# Side-chain swaps in a minibinder against a pyridoxamine 5'-phosphate oxidase domain protein

The site posed a problem of mixed chemistry: aromatic and aliphatic side chains lay among charges of both signs, so a binder had to cover greasy surface without leaving polar groups unpartnered. The target was a pyridoxamine 5'-phosphate oxidase N-terminal domain-containing protein from the Terrabacteria group. All structures and binding outcomes here were computed, and none was tested experimentally.

Target sequence: MPRSLTEPERQAFLAEPRLGVLSVAADDGRPPTIVPVWHHYEPGGDLSFYSHARGRKTGLIERAGAVSFVVKDDAPPYKYVAVEGSLVRTDRPPSADQLAAIARRYLPEDQVQGYVAAELENDLVVYAIRPDRWLSADFGDEDA

Starting binder sequence: MEEQFKRLMRVAREALKDDKEFLEELAVFSERLEEVLAEEEEKGSSEEALLDIFDDFWDMLQYLMFEALYERRKRQ

The 76-residue minibinder met the target with its first and third helices. Each mutant carried one swap in the binder and was compared with the running best, initially the starting design.

## Ala15 to His

The Ala15 to His mutant's predicted grip on the target was looser than before. Ala15, in the first helix, had rested against target Gln111. Histidine kept that contact and added a backbone hydrogen bond, but binder Gln4 lost its packing on target Glu121. The larger ring may have nudged the helix out of place.

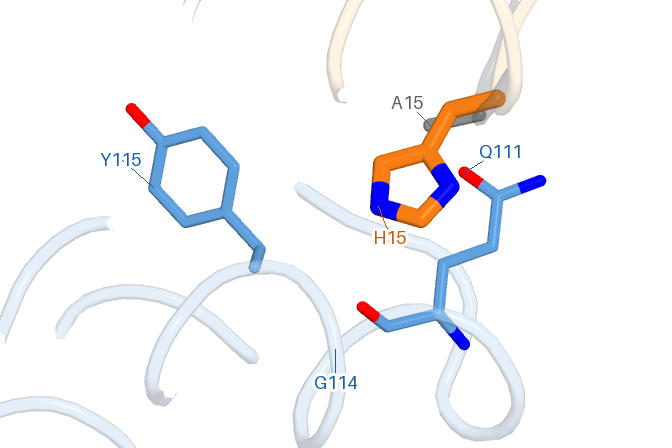
Ala15 to His beside target Gln111, Gly114 and Tyr115, with the old side chain gray, the new one orange and target residues blue. Only one of the repeated predictions is pictured each time, with dashes for its possible hydrogen bonds; the text goes by what most predictions agree on, which may be fewer bonds.

## Phe66 to Val

Phe66 to Val was equivalent to the running best in predicted binding. From the third helix, phenylalanine had covered target Arg18, Leu19 and Tyr106. Valine kept the leucine and tyrosine and traded Arg18 for Trp38, suggesting that this patch did not need an aromatic ring. Phe66 stayed.

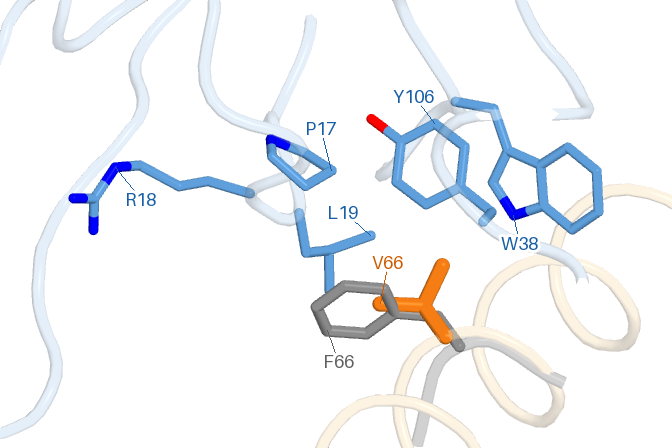
Phe66 to Val with target Arg18, Leu19, Trp38 and Tyr106.

## Leu69 to Val

With Leu69 to Val, modelled affinity held steady. This residue, late in the third helix, switched from target Leu107 to Tyr106. Binder Tyr70 gained packing on target Pro17, while binder Trp58 left target His52 and binder Glu71 approached the like-charged target Asp74. These gains and losses may have cancelled, and leucine was retained.

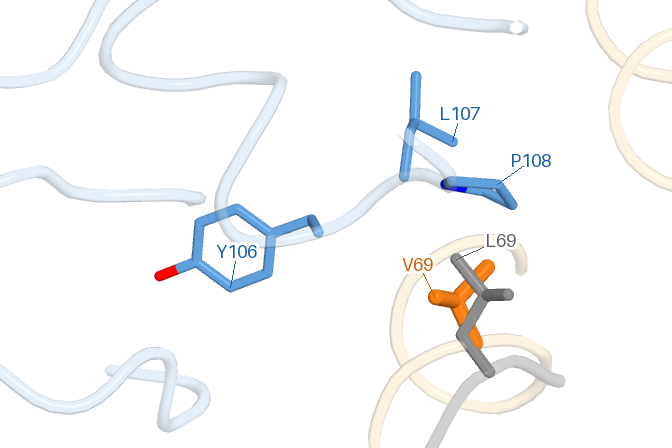
Leu69 to Val with target Tyr106, Leu107 and Pro108.

## Trp58 to Tyr

The Trp58 to Tyr mutant's computed grip was no tighter or looser than before. Tryptophan, midway along the third helix, had lain against target Tyr50, Ser51, His52 and Glu119, hydrogen bonding to the glutamate. Tyrosine kept that bond and exchanged Ser51 for target Leu124. Binder Phe54 and Gln62 gained packing and Gln4 lost some. One hydrogen-bonding aromatic apparently stood in for another, and the swap was not kept.

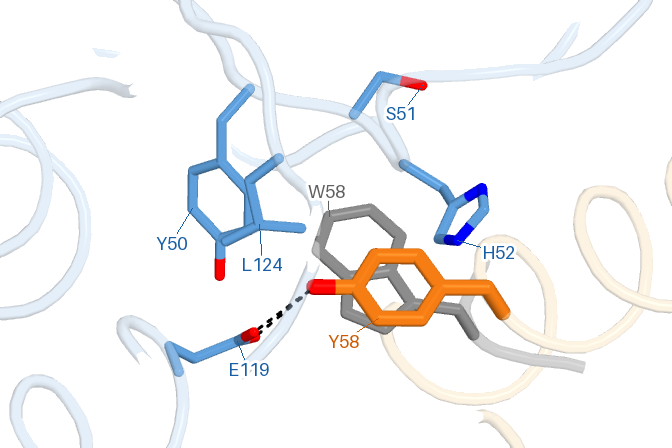
Trp58 to Tyr among target Tyr50, Ser51, His52, Glu119 and Leu124.

## Arg7 to His

Against the running best, Arg7 to His was predicted to bind about equally well. Arginine had reached from the first helix to form a salt bridge with target Glu121. The shorter, mostly neutral histidine packed on target Ala118 instead. Either the bridge contributed little or the new packing made up for it. Arg7 remained.

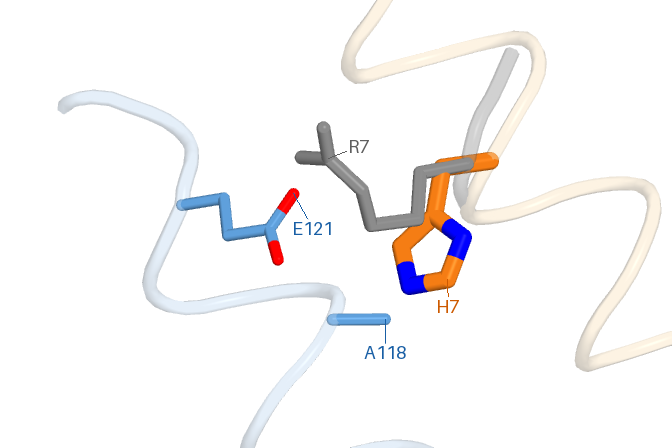
Arg7 to His near target Ala118 and Glu121.

## Ala15 to Tyr

When Ala15 to Tyr was introduced, predicted affinity fell sharply. Alanine had fitted against target Gln111, but the mutant could not be placed on the target with confidence, so its contacts were unknown. Together with the histidine result, this suggested too little room for a ring.

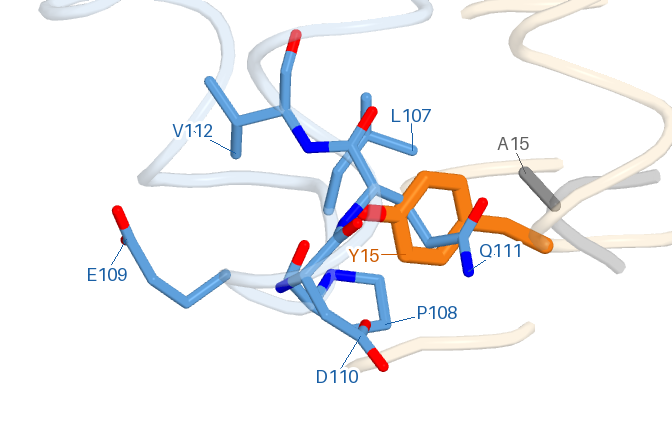
Ala15 to Tyr, laid onto the earlier design's pose, beside target Leu107 through Val112.

## Asp59 to Pro

The Asp59 to Pro mutant's modelled grip was looser than before. Aspartate had packed on target Val35 and formed a salt bridge with target Lys57. The mutant yielded no reliable binding arrangement. Proline both removed the charge and took a backbone hydrogen-bond donor out of the third helix, and either could have been responsible.

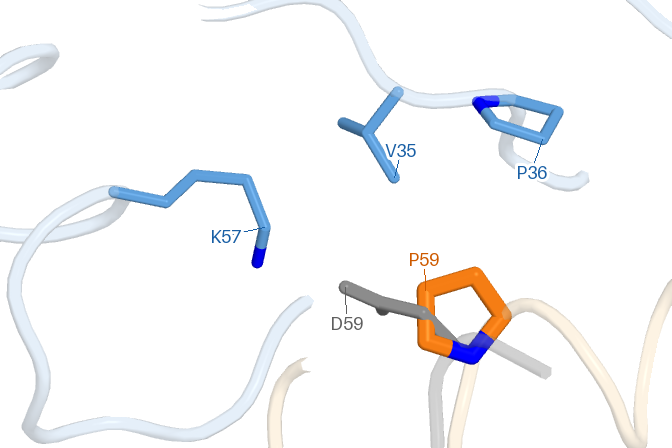
Asp59 to Pro near target Val35, Pro36 and Lys57.

## Gln4 to Asn

Gln4 to Asn matched the running best in computed binding. Glutamine, near the start of the first helix, had leaned on target Glu121. The shorter amide kept that contact and added a hydrogen bond to the glutamate's backbone. That bond may have merely replaced one to water, and the swap was dropped.

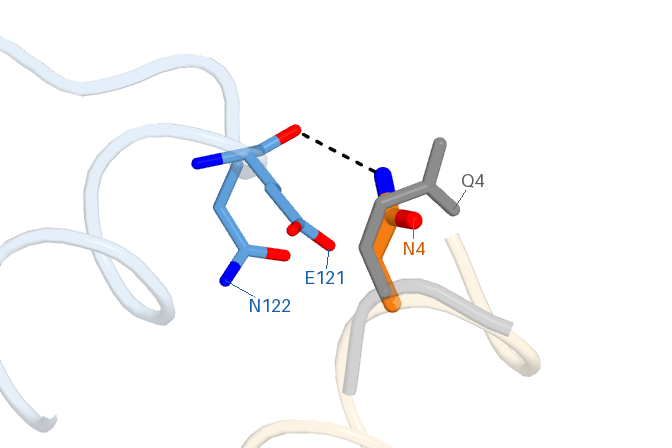
Gln4 to Asn beside target Glu121 and Asn122.

## Gln62 to Val

With Gln62 to Val, the binder's expected affinity fell. In the third helix, Gln62 had packed on target Trp38, shared a backbone hydrogen bond with it and hydrogen bonded to target Tyr50. The mutant's placement was too uncertain to read contacts from. Valine's lack of a polar group, and its poorer fit to a helix, were plausible causes.

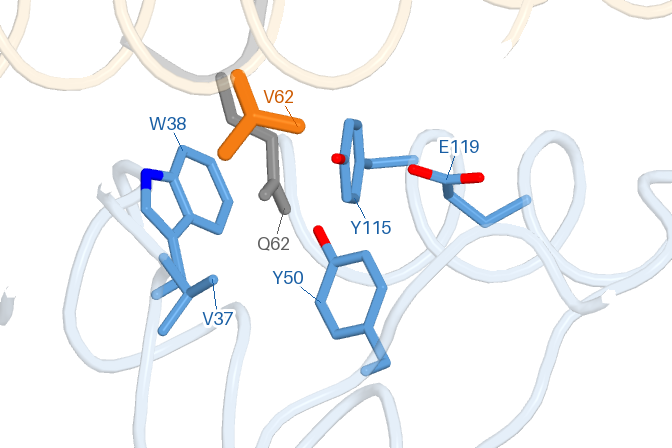
Gln62 to Val near target Val37, Trp38 and Tyr50.

## Gln4 to Ser

The Gln4 to Ser mutant was predicted to hold the target about as tightly as before. Serine touched target Glu121, as glutamine had, and added a hydrogen bond to target Asn122. As with asparagine, the extra bond brought no evident benefit, so the position seemed tolerant of different polar residues. Gln4 stayed.

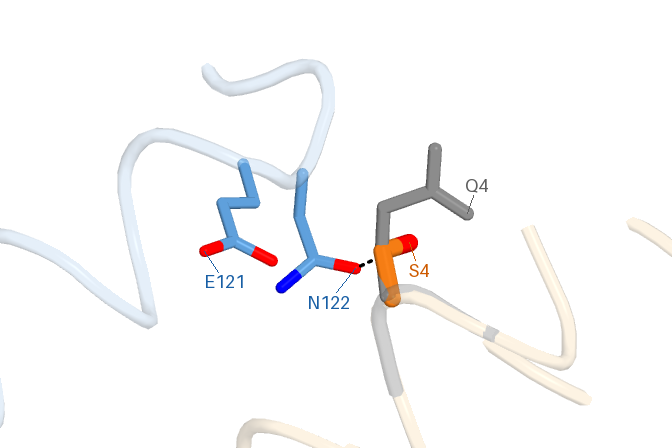
Gln4 to Ser beside target Glu121 and Asn122.

## Leu69 to Ile

Leu69 to Ile came out level with the running best in modelled binding. Isoleucine preserved leucine's contact with target Leu107 and also reached target Tyr106. With valine equivalent too, this spot appeared indifferent to the exact aliphatic shape. The starting design remained the running best.

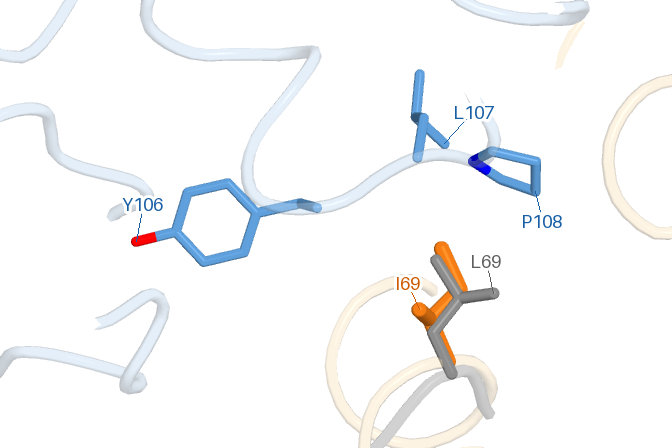
Leu69 to Ile with target Tyr106, Leu107 and Pro108.

## Trp58 to His

With Trp58 to His, predicted affinity rose greatly. Histidine kept tryptophan's packing on target Tyr50 and Glu119 and its hydrogen bond to Glu119, but left Ser51 and His52 and reached target Leu124. Binder Phe5 also gained a backbone hydrogen bond with target Asn122.

Tyrosine had also reached Leu124 and bonded to Glu119 without benefit, so those contacts alone did not explain the gain. The smaller ring may have let the binder settle closer. This mutant became the running best.

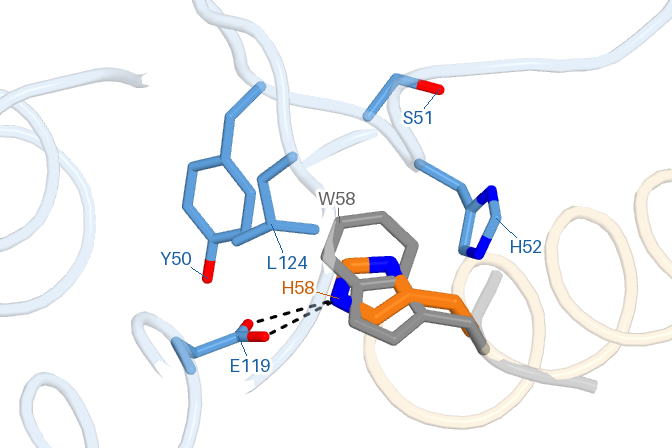
Trp58 to His among target Tyr50, Ser51, His52, Glu119 and Leu124.

## Tyr70 to His

The Tyr70 to His mutant's expected grip was essentially unchanged. Tyrosine, late in the third helix, had only grazed target Asp74, and histidine made no lasting contact. Binder Gln4 also stopped packing on target Asn122. Position 70 seemed to contribute little, and tyrosine was kept.

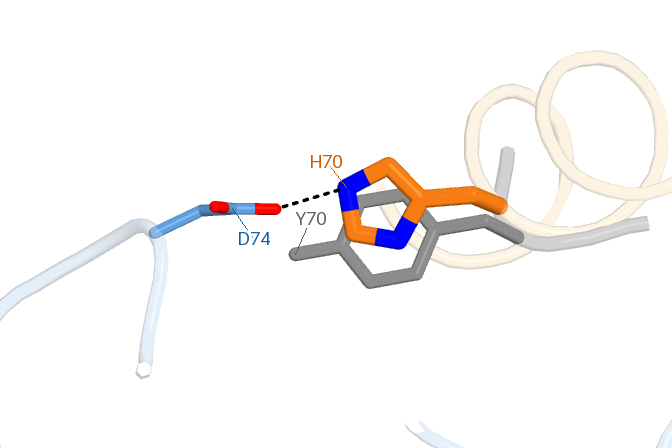
Tyr70 to His near target Asp74.

## Leu51 to His

Leu51 to His was stronger than the running best in predicted binding. Leucine, early in the third helix, had simply rested on target Arg54. Histidine kept that packing and added hydrogen bonds to target His52 and Arg54. A ring able to donate and accept such bonds probably suited this polar loop better than a hydrocarbon did. The swap joined His58 in the running best.

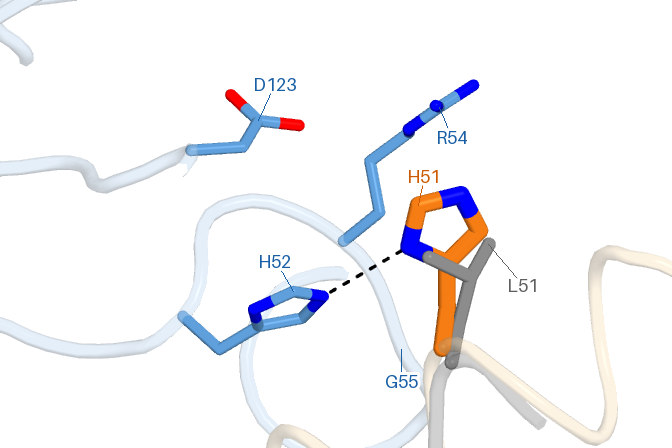
Leu51 to His with target His52, Arg54, Gly55 and Asp123.

## Phe5 to Tyr

With Phe5 to Tyr, computed affinity fell. Phe5, in the first helix, had shared a backbone hydrogen bond with target Asn122. Tyrosine only brushed that residue, and binder Gln4 lost its own backbone bond to it. The added hydroxyl may have shifted this end of the helix, and Phe5 was retained.

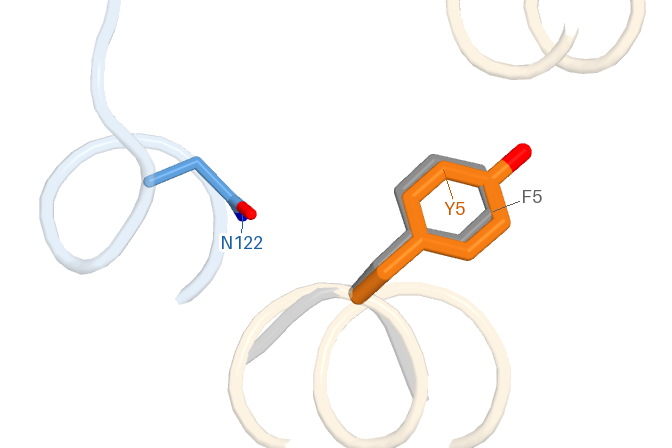
Phe5 to Tyr beside target Asn122.

## Leu8 to Val

The Leu8 to Val mutant's predicted grip was looser than before. From the first helix, valine touched target Tyr115, Ala118 and Glu119, just as leucine had, so its own contacts did not explain the decline. Binder Gln62 gained packing on target Tyr50, but binder Gln4 lost its backbone bond to target Asn122. The shorter, beta-branched side chain may have seated the helix less well. Leu8 stayed.

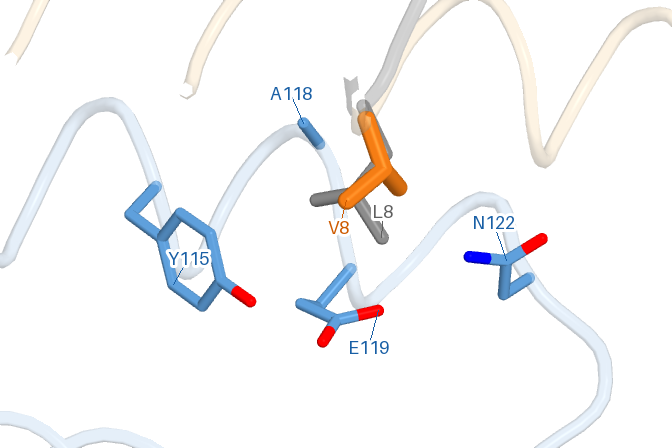
Leu8 to Val with target Tyr115, Ala118, Glu119 and Asn122.

## The final design

The best design carried Trp58 to His and Leu51 to His. It was predicted to bind far better than the start, with a confidently modelled interface.

Final binder sequence: MEEQFKRLMRVAREALKDDKEFLEELAVFSERLEEVLAEEEEKGSSEEALHDIFDDFHDMLQYLMFEALYERRKRQ

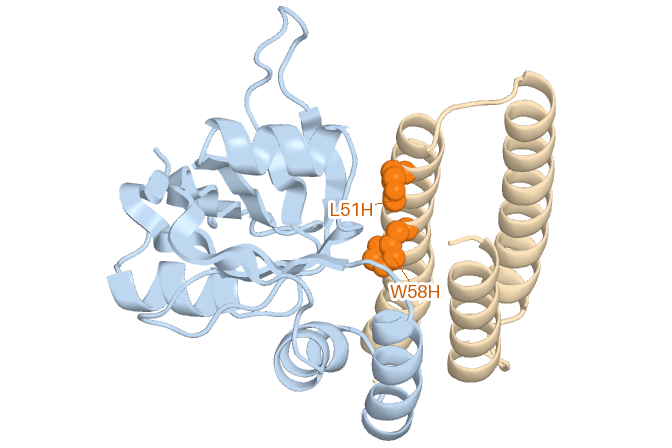
The whole final complex, with the target pale blue, the binder pale orange and the side chains that differ from the start as orange spheres.

## What this target wanted from a binder

On the binder's third helix, the predictions favored compact, hydrogen-bonding rings: His58 facing target Tyr50, Glu119 and Leu124, and His51 facing target His52 and Arg54. They also favored keeping the amide of Gln62 against target Trp38 and Tyr50, and Asp59 against target Lys57, though each was tested against only one replacement.

On the first helix, they favored a small residue at 15, leucine over valine at 8, and phenylalanine over tyrosine at 5, with backbone hydrogen bonding to target Asn122 intact. Binder positions 66 and 69 accepted other hydrophobic side chains, and 4, 7 and 70 tolerated the polar swaps tried. The models argued against rings at 15, proline at 59 and valine at 62, and an added hydrogen bond did not by itself guarantee better predicted binding.